Researcher: The target is a metal-binding protein from Acetobacteraceae: MEGSVVPDPQAACLDICITCRDPQTGAPGEGERLFKAASRMPAPDGVTVRPLSCLANCDRGCSAALTMPRKWSVLLGRLTAPQAGDLLVYARAYAQSTNGMLMPSRRPDSLRNVVLGRVPGAAMDLP

The starting minibinder is: RSHFELLSFISNLPPEKSIESIKELVKRNFPEFAGKIDIRQDSDGNLIVRERKNGKERKLIVEKQ

How does it sit?

Modeller: Its first helix lays H3 against target V119, F4 against A65, S73, V74, L75 and V119, and L7 against L75 and L116 through R118. On its third strand, K59 meets target W72, L60 meets V119, and I61 pairs backbones with R118. Binder E63 and R58 form salt bridges, to target R107 and R118 and to D125 respectively. All structures and outcomes here come from computational prediction, not measurement.

Researcher: The first candidate has two helix mutations, E5I and N12P. E5 has no lasting contact, and N12 rests against target R60. Is binding better or worse?

Modeller: Far worse, by prediction, with no reliable pose. Proline may disrupt the helix, though E5I could contribute. The start remains our template, the design to beat.

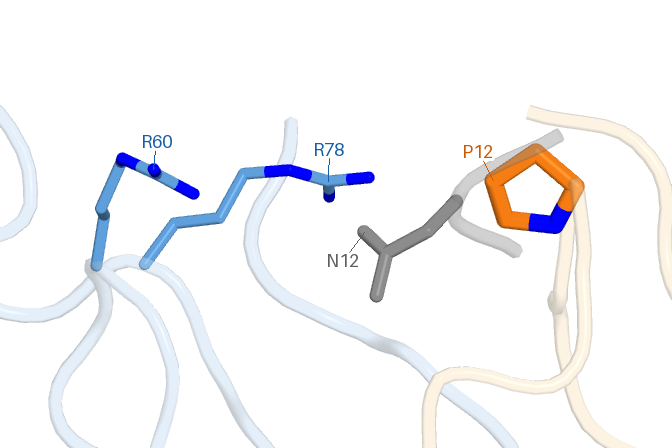
N12P near target R60 and R78, with the old side chain gray, the new one orange and target residues blue. The close-ups each come from a single predicted structure, whose polar contacts are dashed; the description keeps to bonds found in a majority of the models.

Researcher: Helix residue S11 grazes target R78 and L116. Could S11A boost binding?

Modeller: Predicted binding stays level. Alanine settles against L116, apparently adding too little to matter, so the template stands.

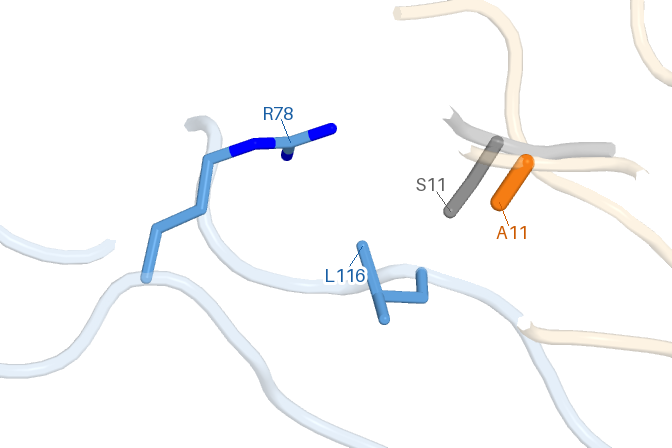
S11A beside target R78 and L116.

Researcher: On the third strand, K56 makes no stable contact, while I61 lies against target W72 and R118. Does binding rise with K56M and I61D?

Modeller: No, it is predicted to fall sharply, leaving no dependable pose. Aspartate probably suits the tryptophan's nonpolar face poorly, though the mutations aren't separated.

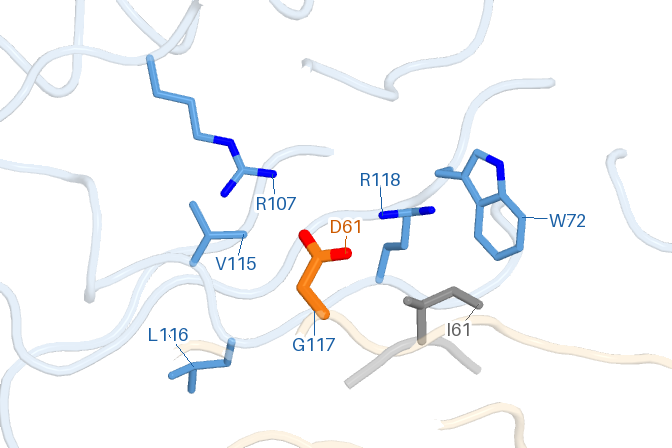
I61D laid onto the earlier pose, near target W72 and R118.

Researcher: L60 leans on target V119. Would ordering L60F give me a better binder?

Modeller: An equivalent one is expected. Phenylalanine still meets V119, while binder I61 loses target W72. Extra bulk seems to buy nothing, and we keep leucine.

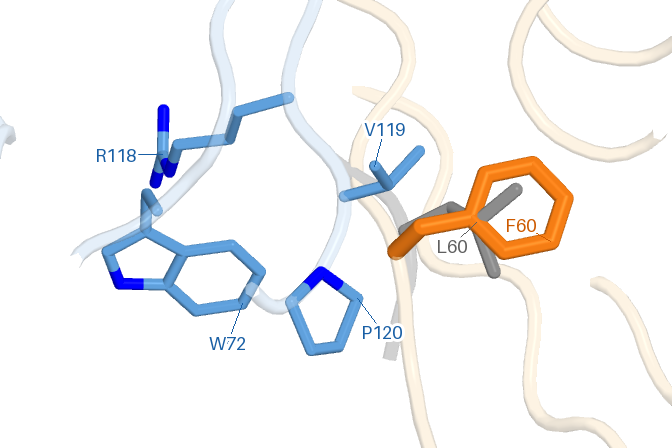
L60F with target W72, V119 and P120.

Researcher: Helix residue S8 only brushes target N57 and L75. My colleague thinks S8A binds more poorly. Is that true?

Modeller: No, it is predicted to bind more strongly and becomes the template. Alanine nestles against N57, and binder R58 gains a hydrogen bond to target P120's backbone. A small, helix-favoring side chain plausibly seats the helix better.

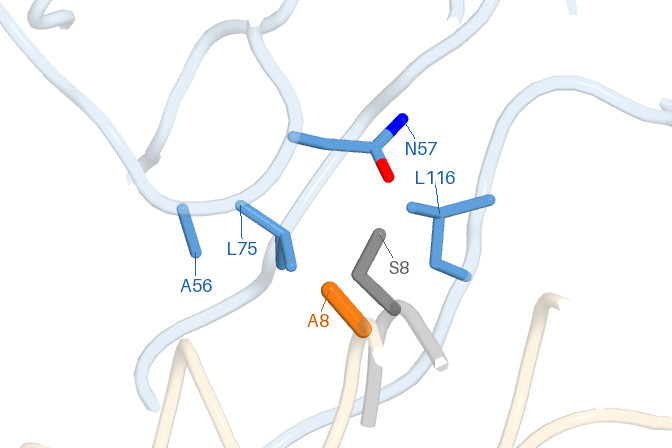
S8A near target N57 and L75.

Researcher: L7 covers target L75 and L116 through R118, and L60 touches V119. Does L7V with L60D bind more tightly?

Modeller: No, modelled binding is much weaker, and the pose is uncertain. Valine may underfill its site, or aspartate may resist burial against V119.

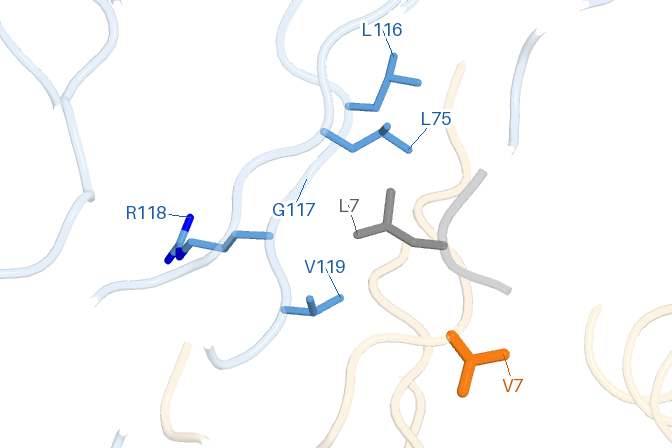
L7V laid onto the earlier pose, facing target L75 and L116 through V119.

Researcher: E5 now rests on target A56, and L7 still covers the L75 patch. Are E5D and L7H together better or worse?

Modeller: Far worse in the prediction, with no credible placement. Histidine brings polarity to a greasy patch and aspartate favors helices less, so either could be responsible.

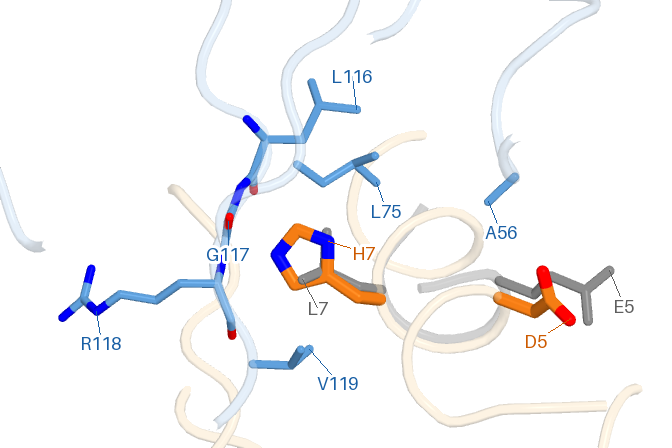
L7H and E5D laid onto the earlier pose, near target A56, L75 and L116.

Researcher: R50, on the second strand, has no regular contact. Terminal Q65 lies along target R78 and hydrogen-bonds to it and to V115's backbone. Could R50S with Q65A boost binding?

Modeller: No, predicted binding drops heavily. Neither new residue holds the target, and binder A8 loses target N57. Alanine cannot replace glutamine's side-chain hydrogen bonds, a likely cause, although R50S might disturb the fold.

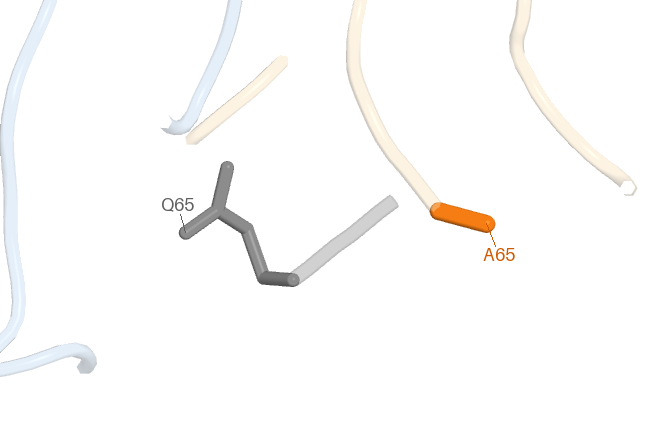
Q65A with the old binder laid onto the new pose, and no target residue close enough to draw.

Researcher: A8 sits against target N57, and I61 against W72 and R118. Does binding rise after A8H and I61S?

Modeller: No, computed binding falls steeply, and no convincing pose emerges. Histidine may crowd the helix's contact face, while serine would cover little of W72.

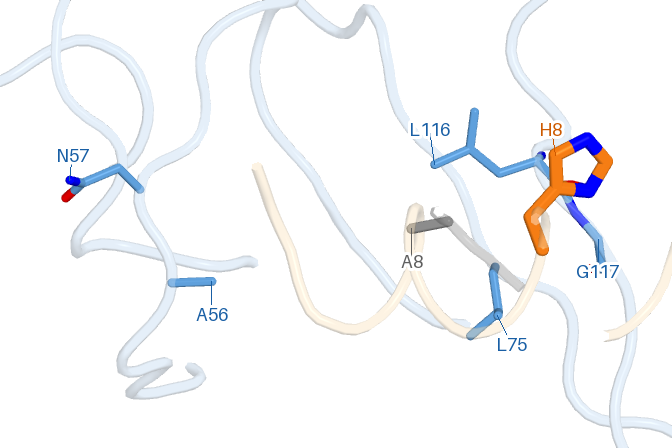
A8H near target A56, N57 and L75.

Researcher: Back to L60, on target V119. Would L60M be a better binder to order?

Modeller: It is predicted to be equivalent, so the template stays. Methionine keeps the V119 contact, suggesting that hydrophobic character matters more here than exact shape.

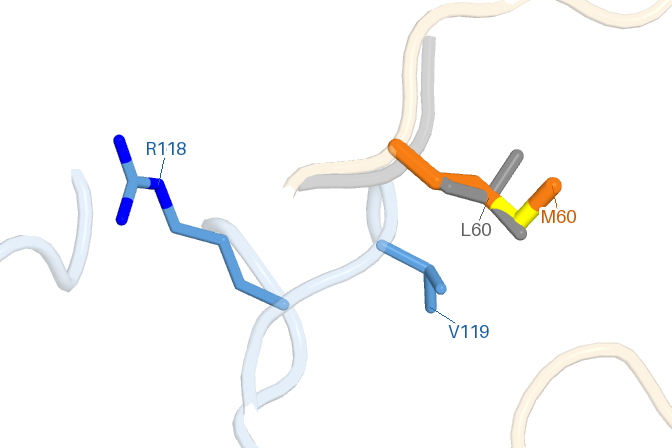
L60M beside target R118 and V119.

Researcher: With L7 on the target's L75 patch and L60 on V119, my colleague expects L7I plus L60I to bind more poorly. Do you agree?

Modeller: No, predicted binding is stronger, and both mutations join the template. The isoleucines touch the same target residues, and binder R58 loses its hydrogen bond to target P120. The contacts don't explain the gain, though branching may improve the fit.

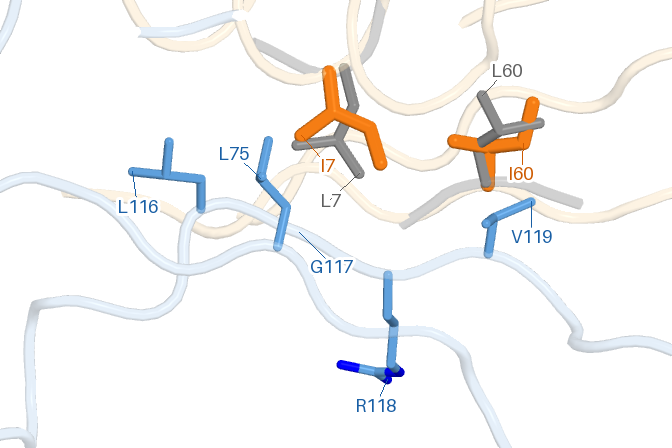
L7I and L60I against target L75 and L116 through V119.

Researcher: E5 still rests on target A56. Does E5A bind more tightly?

Modeller: Computed binding is essentially unchanged. Alanine scarcely reaches A56, so that contact seems dispensable. The template keeps E5.

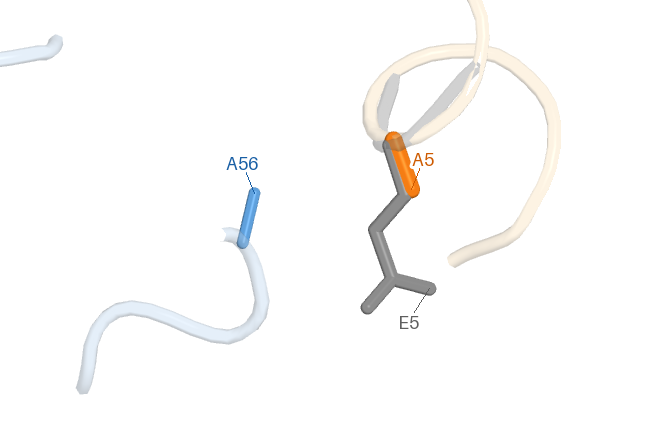
E5A beside target A56.

Researcher: R58 now lies against target V119 and P120, and I61 against W72 and R118. Is binding better or worse with R58M and I61Y?

Modeller: Much worse, as modelled, and the binder shifts. M58 retains only V119. Y61 moves to target V115 through G117, pairing backbones with L116 instead of R118. Binder A8, I60 and E63 lose target N57, V119 and R107, respectively. Tyrosine may be too bulky for the original strand alignment, though R58M could share the blame.

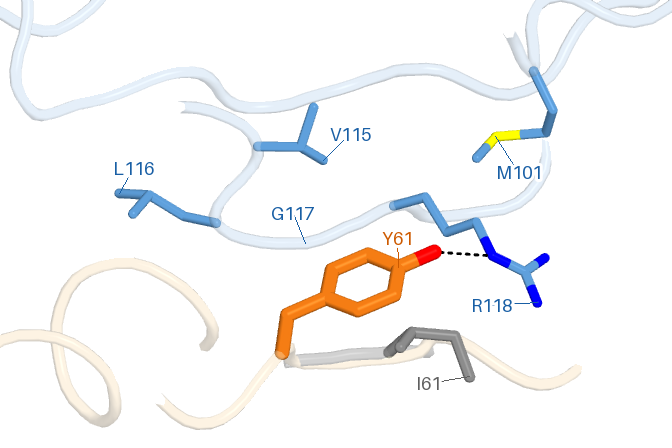
I61Y with the old binder laid onto the new pose, near target V115 through R118.

Researcher: I60 touches target V119. Could I60V boost binding?

Modeller: No, it is expected to stay level. Valine still reaches V119, so a smaller hydrophobe apparently suffices. Isoleucine stays.

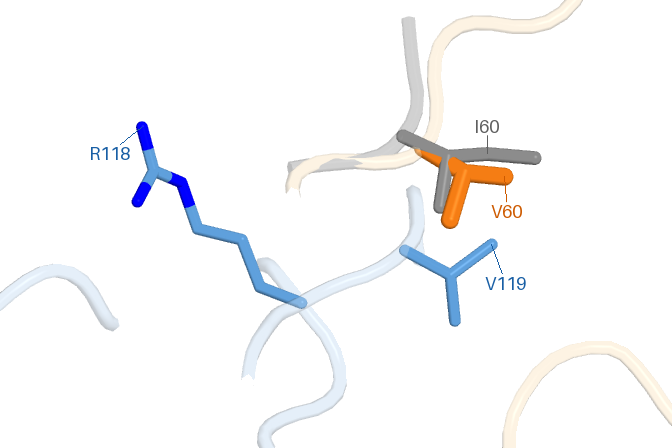
I60V beside target R118 and V119.

Researcher: R1, at the binder's tip, has no consistent contact, and K59 now just skims target W72, V119 and P120. Does binding rise after R1S and K59P?

Modeller: Yes, it is predicted to rise, and both enter the template. P59 sits against W72 and P120, and S1 grazes target L55, while binder A8 and N12 lose target N57 and R60. Proline's ring may fit better than flexible lysine, but its contribution isn't isolated.

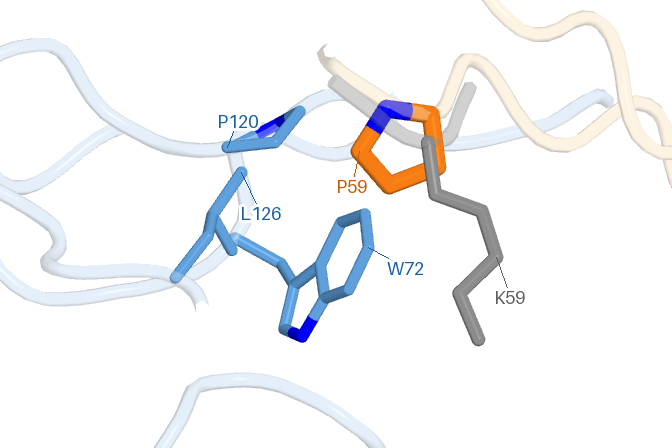
K59P with target W72, P120 and L126.

Researcher: I60 contacts target V119, and Q65 hydrogen-bonds to R78 and V115. Would ordering I60E with Q65Y give me a better binder?

Modeller: No, a far worse one is predicted, without a trustworthy pose. Glutamate puts charge against V119, and tyrosine probably cannot reproduce glutamine's hydrogen bonds. Either might account for it.

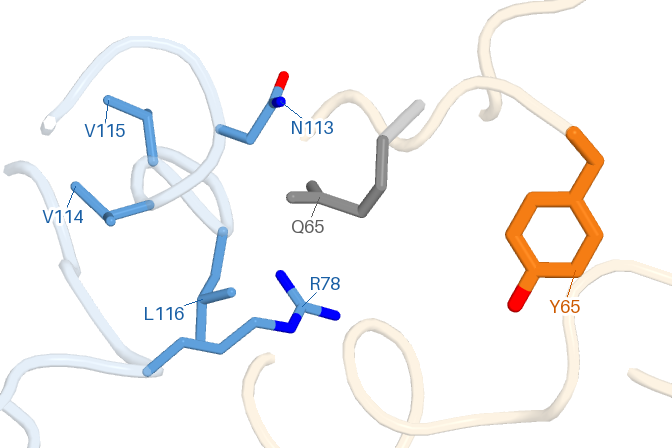
Q65Y laid onto the earlier pose, near target R78 and V115.

Researcher: Which design comes out best overall?

Modeller: The one carrying R1S, L7I, S8A, K59P and L60I, with a confidently modelled interface and far better predicted binding than the start: SSHFELIAFISNLPPEKSIESIKELVKRNFPEFAGKIDIRQDSDGNLIVRERKNGKERPIIVEKQ

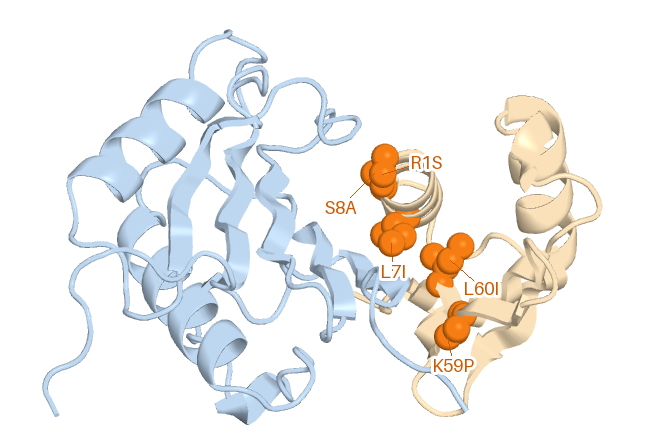
The final complex, with the target pale blue, the binder pale orange and side chains that differ from the start as orange spheres.

Researcher: What does this target want from a binder?

Modeller: The predictions favor a hydrophobic helix face beside a strand paired with the target's backbone. On the helix, they favor F4 and an aliphatic residue such as I7 over target L75, with alanine at 8. On the strand, they favor P59 and I61 against target W72, and a hydrophobe at 60 against V119, where several sizes serve. At the tail, binder E63 bridges target R107 and R118, and Q65 hydrogen-bonds to R78 and V115. Binder F4 and E63 are never varied, so their importance is inferred from contacts.

The predictions disfavor acids at 60, valine or histidine at 7, histidine at 8, proline at 12, and the replacements tried for I61 and Q65. Each of those warnings comes from a double mutation, so the individual blame remains uncertain.